A tryptophan, with a broad ring that can both pack against carbon and donate a hydrogen bond, sits one helical turn from a phenylalanine in the ParB-like nuclease domain protein from Caudoviricetes. This protein is the target for a helical minibinder of 85 residues.

The target's sequence: MNSMRLDELMSQYRPGSRTDWWLWSDEFQDLWSRQPDYMAKLLADINANGIHDPICLGTDGRIWDGHHRIAIATALGFQRVPVE

The starting binder: DEEEEEEEEIRKALTEKRKVLVKVAEIVLKKSSGESVSSSEVSSPFKALKKFKDYFKEEAEKSSSLSVYLKIIIAFLEVVIESLQ

A model of the two together, with the target as the first chain:
Amino acid sequence: MNSMRLDELMSQYRPGSRTDWWLWSDEFQDLWSRQPDYMAKLLADINANGIHDPICLGTDGRIWDGHHRIAIATALGFQRVPVE
Amino acid sequence: DEEEEEEEEIRKALTEKRKVLVKVAEIVLKKSSGESVSSSEVSSPFKALKKFKDYFKEEAEKSSSLSVYLKIIIAFLEVVIESLQ
Repeated sequence: MNSMRLDELMSQYRPGSRTDWWLWSDEFQDLWSRQPDYMAKLLADINANGIHDPICLGTDGRIWDGHHRIAIATALGFQRVPVE
Repeated sequence: DEEEEEEEEIRKALTEKRKVLVKVAEIVLKKSSGESVSSSEVSSPFKALKKFKDYFKEEAEKSSSLSVYLKIIIAFLEVVIESLQ
């Protein structure tokens, strides 16, 4: 399973299915605002167990899957995340 | 020796920040379940997150190898802090 530095991932990829102006900070705020229960549960789970499902990097320079995991990894201070 | 001590302090701060965010997650879950959350219960993790933000800001200025990573953490802490207000 490949991994990538979280800071490199966020500098090289944009959130998927958003306008080109949508920042990672906008994405994180949106996720926490719309799904606070889910984010809190995921944070507790990842804090205890780590991230097992890799982030899906798109060939179009966007993230195709894993936005919640990226947000939680940032919150918990992870340096690297698994990617595919 | 001084470099080793600084790295240990950063690791401690990251560990303590993580503990505070777990408490924030508990507060969020409590609110969503309909339970009341006292202002004193929110105040302590709120203050701690602000202190971590300031600390990591200083450390990002000191280390080029960590500065981008810490700046991303700082941005995320700002979002979480705003969500507690």

All structures and outcomes here are computed, and none has been checked by experiment. Residues belong to the binder unless assigned to the target.

Round 1 makes two substitutions, S32->A in helix 1 and I72->T in helix 3. The starting design has no reliable placement on the target, so neither old residue has contacts to describe. Predicted affinity rises, and this variant becomes the running best. T72 now rests against the target's F28, while A32 grazes the target's D37. The smaller threonine may fit beside the aromatic ring more easily than isoleucine, though the two substitutions cannot be judged separately.

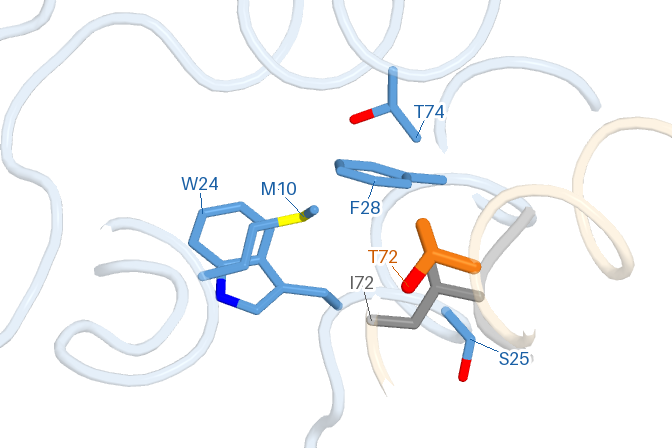
I72->T near target M10, W24, S25, F28 and T74, with the old binder laid onto the new pose, the old side chain gray, the new one orange and target residues blue. Here and below, any dashes link polar atoms that lie close in one sampled model; only those that persist from model to model count as bonds in the text.

Round 2 tries R18->K in helix 1. The arginine hydrogen-bonds to the side chain and backbone of the target's N47 and lies against the target's L76. The variant is predicted to bind more weakly, and its placement becomes uncertain. Lysine keeps the positive charge, so arginine's reach or its flat, hydrogen-bonding guanidinium group probably matters as well.

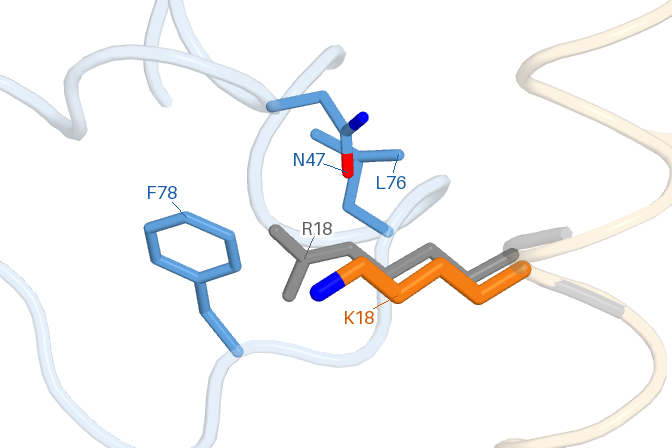
R18->K beside target N47, L76 and F78.

In round 3, A75->Q lengthens a helix 3 side chain that sits against the target's S25. Predicted affinity falls. No clear binding mode remains, perhaps because a space suited to a methyl group cannot take glutamine.

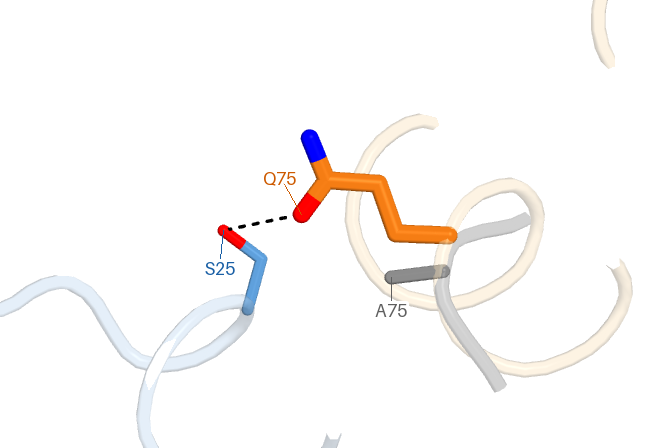
The binder's A75->Q beside target S25.

Round 4 makes R18->W, replacing the arginine that meets the target's N47 and L76. This design is predicted to bind far more weakly than the running best and finds no settled position. The rigid, uncharged indole seems a poorer stand-in for arginine than flexible lysine.

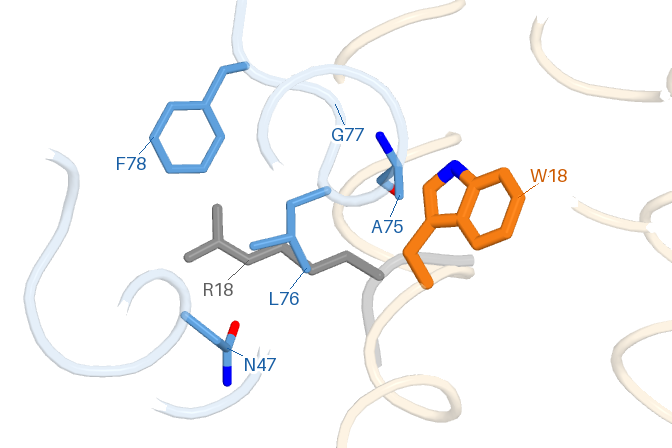
R18->W among target N47, A75, L76, G77 and F78.

Round 5 pairs L29->F in helix 1 with K71->M in helix 3. L29 nestles against the target's A40 and K41, whereas K71 has no lasting partner on the target. Weaker binding is predicted, with no dependable arrangement of the two chains. A phenyl ring may crowd the leucine's space, although removing the lysine's charge could also contribute.

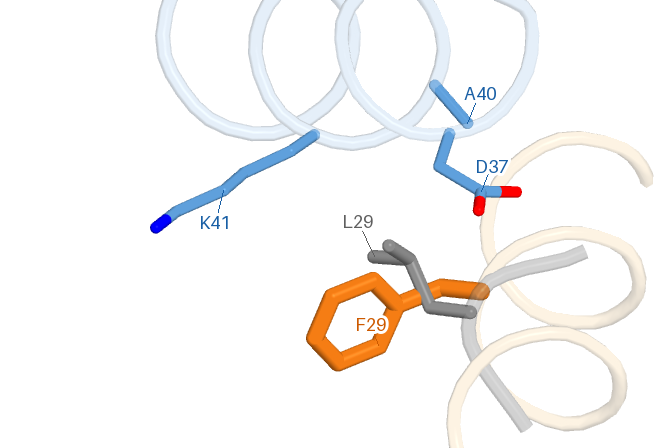
L29->F near target D37, A40 and K41.

Two tyrosines enter in round 6, through L14->Y in helix 1 and V80->Y in helix 3. L14 brushes the target's L76 and G77, and V80 just reaches the target's tryptophan, W32. Predicted affinity drops, and the docking is no longer well defined. A light contact need not mean spare room, and either ring could be too bulky.

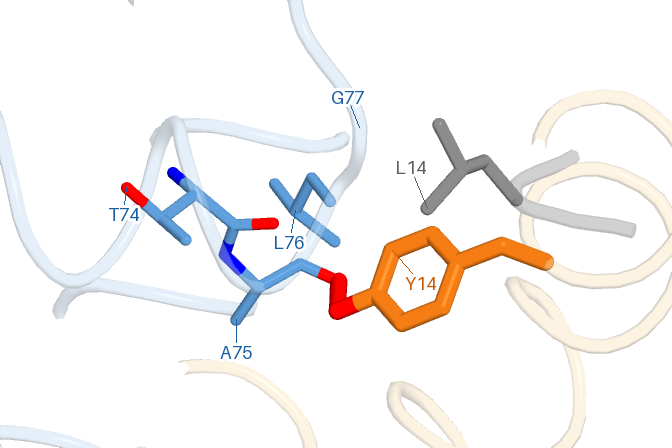
L14->Y near target T74, A75, L76 and G77.

Round 7 combines R18->L with L66->N. R18 engages the target's N47 and L76, while L66, in a loop, skims the target's D7. Predicted affinity falls sharply, leaving no trustworthy contacts to inspect. Leucine's side chain cannot hydrogen-bond, a plausible cause given the earlier results at position 18, but the loop substitution may share the blame.

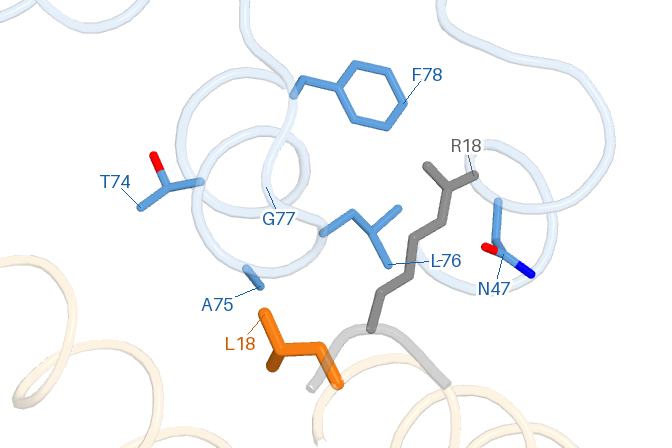
R18->L with target N47 and the stretch from T74 to F78.

Round 8 brings L29->S and F76->M. L29 leans on the target's A40 and K41, and F76, in helix 3, lies among the target's F28, W32 and A75. The pair is predicted to bind more weakly, without a definite pose. Serine gives up nonpolar surface and methionine gives up ring-to-ring packing, and either loss could loosen the interface.

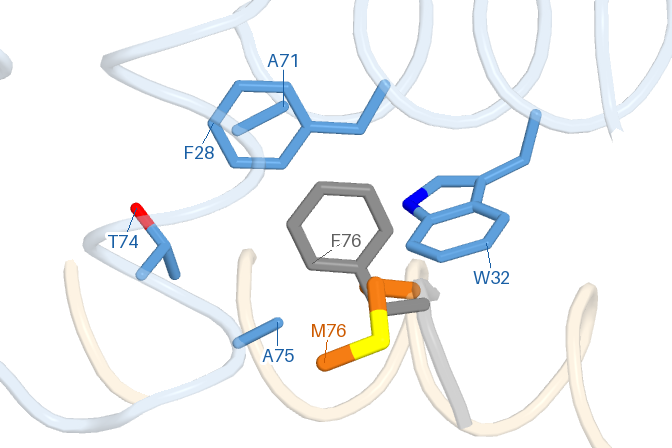
F76->M among target F28, W32, A71, T74 and A75.

In round 9 the substitutions are L14->I and R18->F, a turn apart on helix 1. L14 lightly meets the target's L76 and G77, next to R18's contacts with the target's N47 and L76. A large fall in predicted affinity follows, and the binder cannot be placed with confidence. The result resembles that for tryptophan, suggesting that aromatic rings suit position 18 poorly; the isoleucine's share is unknown.

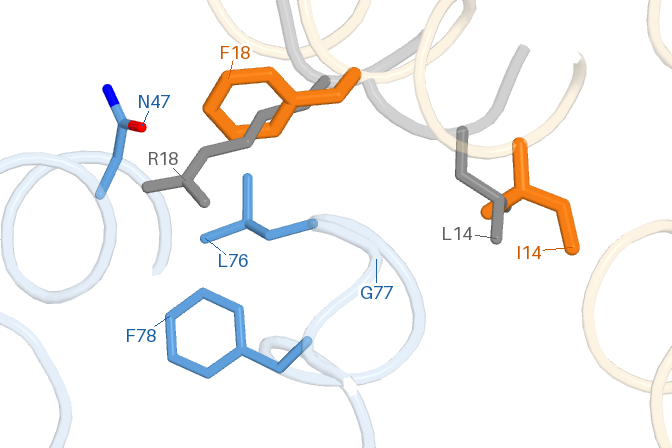
R18->F and L14->I near target N47, L76, G77 and F78.

Round 10 shrinks one valine and enlarges another, with V28->A in helix 1 and V79->L in helix 3. V28 contacts the target's A40, and V79 the target's Q29 and W32. Predicted affinity declines, and the pose is left in doubt. Both positions stay nonpolar, so size or shape presumably matters at one or both.

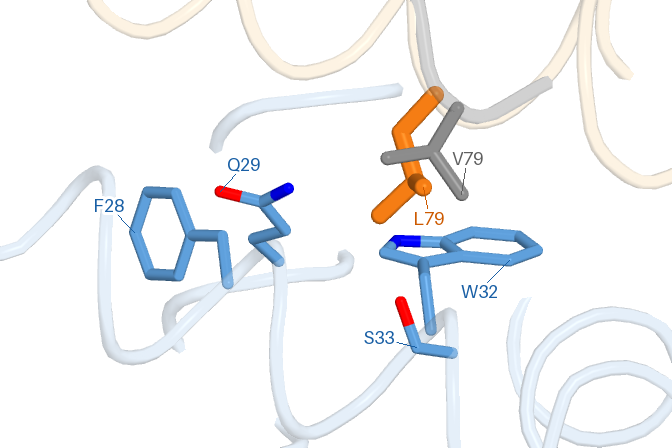
V79->L beside target F28, Q29, W32 and S33.

Round 11 exchanges two helix 1 arginines through R11->Y and R18->Q. R11 lies along the target's Q79, and R18 reaches the target's N47 and L76. The variant is predicted to bind more weakly and has no secure placement. As with lysine, the loss is smaller than in variants with a hydrophobic residue at 18, hinting that a flexible polar side chain is less disruptive there, though R11->Y clouds the comparison.

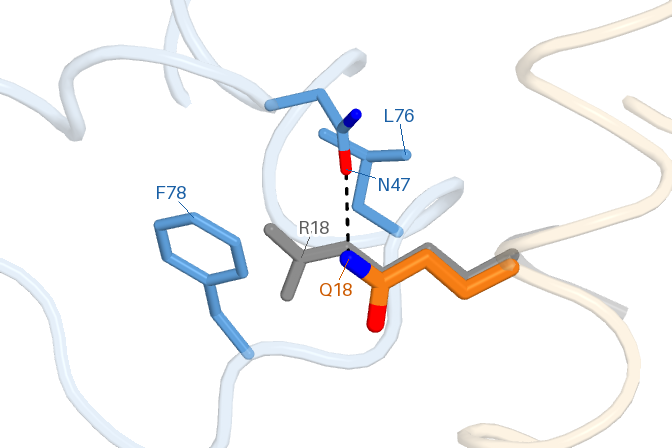
R18->Q beside target N47, L76 and F78.

Round 12 tests L14->P with I73->V. Both old residues make only glancing contact, L14 with the target's L76 and G77, and I73, from helix 3, with the target's T74. Predicted affinity goes down, and no convincing complex emerges. Proline lacks the backbone hydrogen-bond donor that a helix needs and may distort helix 1, while the shorter valine could also cost some packing.

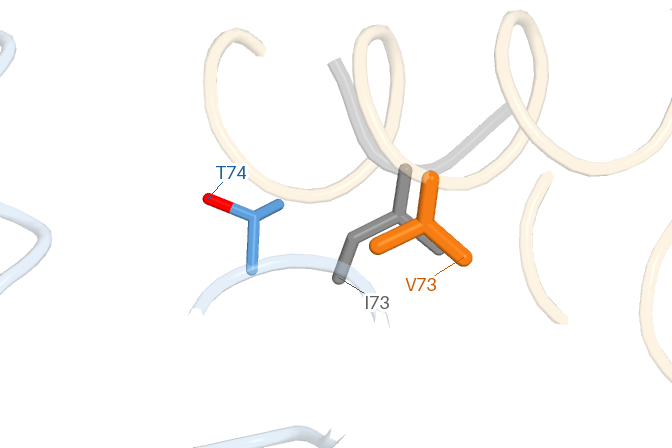
I73->V beside target T74.

Round 13 again makes R18->L, now with V28->N. The arginine touches the target's N47 and L76, and the valine the target's A40. Much weaker binding is predicted, with the binder's position unresolved. That both leucine variants fare so poorly points toward position 18, although a polar amide may also sit badly against the target's alanine.

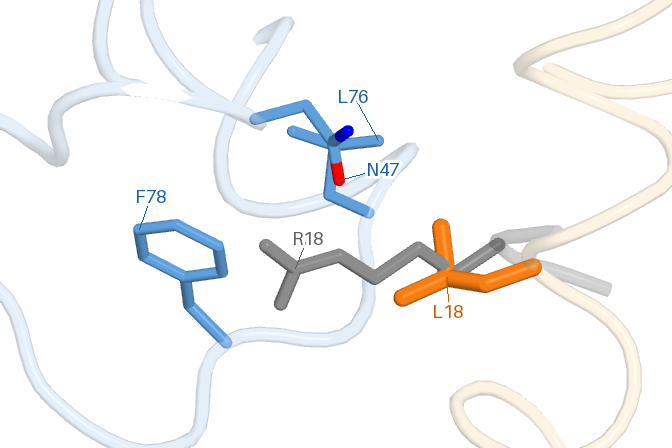
R18->L near target N47, L76 and F78, with the variant laid onto the earlier design's pose.

Round 14 puts charges in the loops with S38->D and S63->R. Neither serine keeps regular contact with the target. The design is predicted to bind far more tightly and becomes the running best, carrying both substitutions alongside those of round 1.

Neither new residue has a steady target contact either, but the interface shifts elsewhere. E7 gains a salt bridge to the target's R5 and presses against the target's D7, a like charge. K17 loses its hydrogen bond to the backbone of the target's A75. R18 gives up its bonds to the target's N47, which therefore seem dispensable, and in this pose bonds to the backbone of the target's L76. These contacts do not readily explain so large a gain, and neither substitution can be credited alone.

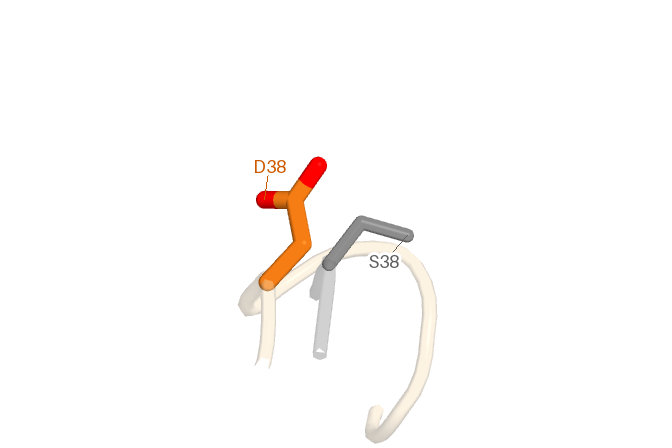
S38->D, with no target residue close enough to be drawn.

Round 15 applies R11->A and R18->V. R11 lies against the target's G77 and Q79, near the like charge of the target's R5, and R18 both packs against and bonds to the target's L76. Predicted affinity falls steeply, and the pose becomes unreliable. Any relief of repulsion at position 11 is apparently outweighed by the loss of long side chains that can reach this part of the target.

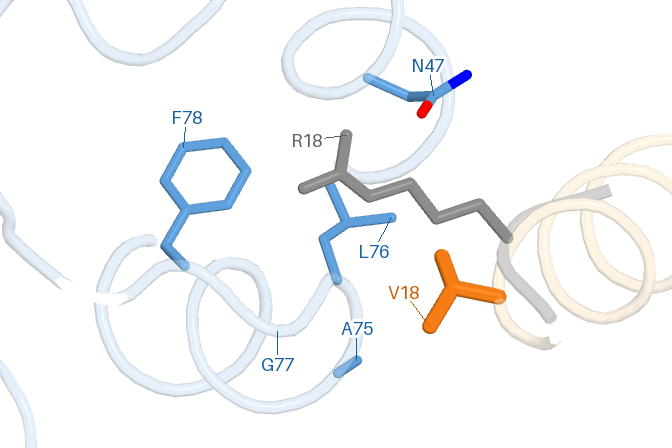
R18->V among target N47, A75, L76, G77 and F78.

In round 16, Y69->F accompanies T72->I, which restores the starting residue. Y69 contacts the target's M10 and T74, and T72 fits against the target's W24, S25 and F28. The variant is predicted to bind much more weakly, with no firm docking. Each substitution removes a hydroxyl group. Together with round 1, this suggests a preference for threonine over isoleucine at 72, though neither round isolates it.

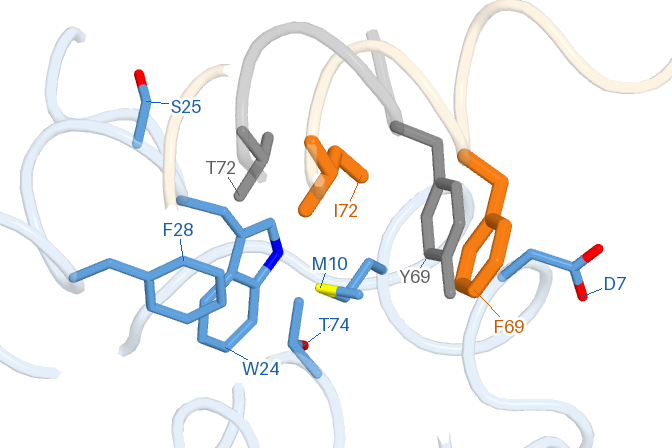
T72->I and Y69->F near target D7, M10, W24, S25, F28 and T74.

Round 17 reverses a charge in helix 1 with E7->R. The glutamate forms a salt bridge with the target's R5 but also lies against the target's negative D7. Predicted affinity rises greatly, and the substitution is kept. R7 packs against the target's D7 and forms a salt bridge with it, so the likely reason is that repulsion has become attraction. The gain comes even though V28 loses contact with the target's W32, and Y69 with the target's M10.

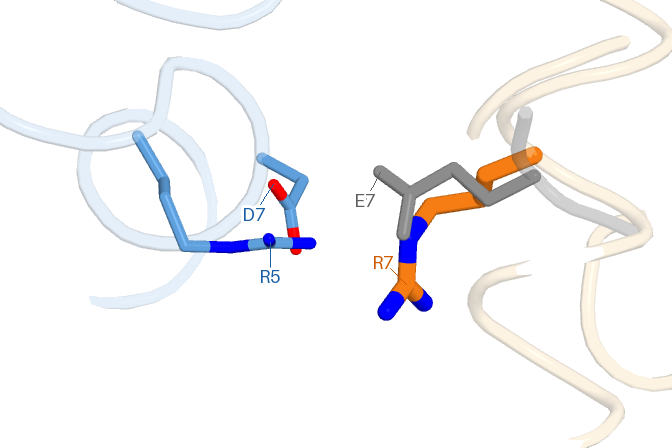
E7->R beside target R5 and D7.

The best design overall comes from round 17. It carries E7->R, S32->A, S38->D, S63->R and I72->T, has a confidently modelled interface, and is predicted to bind far more tightly than the start.

Its sequence: DEEEEEREEIRKALTEKRKVLVKVAEIVLKKASGESVDSSEVSSPFKALKKFKDYFKEEAEKRSSLSVYLKTIIAFLEVVIESLQ

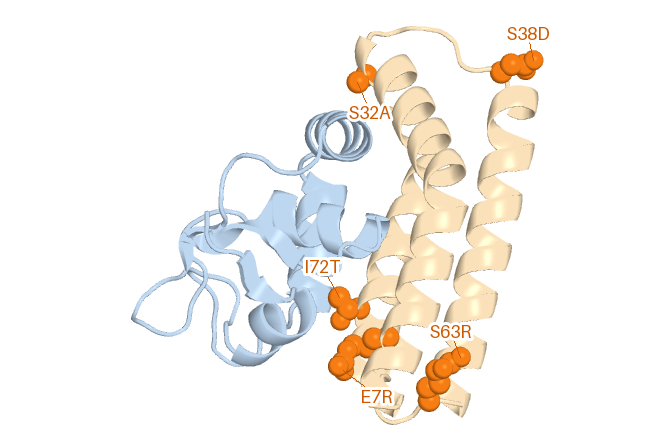
The whole final complex, with the target pale blue, the binder pale orange and side chains that differ from the start as orange spheres.

Against this target, the predictions favor a binder that presents two helices. Helix 1 begins with complementary charges, E4 facing the target's R5 and R7 facing the target's D7. R11 and R18 then reach the target's stretch from L76 to Q79, and arginine is preferred at 18 in every comparison made. Farther along, aliphatic side chains at 21, 22, 25, 28, 29 and 32 cover the target's helix from P36 to N47.

Helix 3 meets the target's aromatic patch. The favored pattern is compact T72 and A75 near the target's S25, aromatic F76 against the target's F28 and W32, and valines at 79 and 80 beside that tryptophan, to which S83 hydrogen-bonds. The loop residues D38 and R63 are favored as a pair, for reasons that remain unclear.

The predictions argue most directly against an acid beside the target's D7, replacement of R18, especially by a hydrophobic residue, and a long side chain such as glutamine at 75. Less certainly, since the evidence comes from paired substitutions, they also discourage proline within helix 1 and resizing the nonpolar residues already in contact with the target.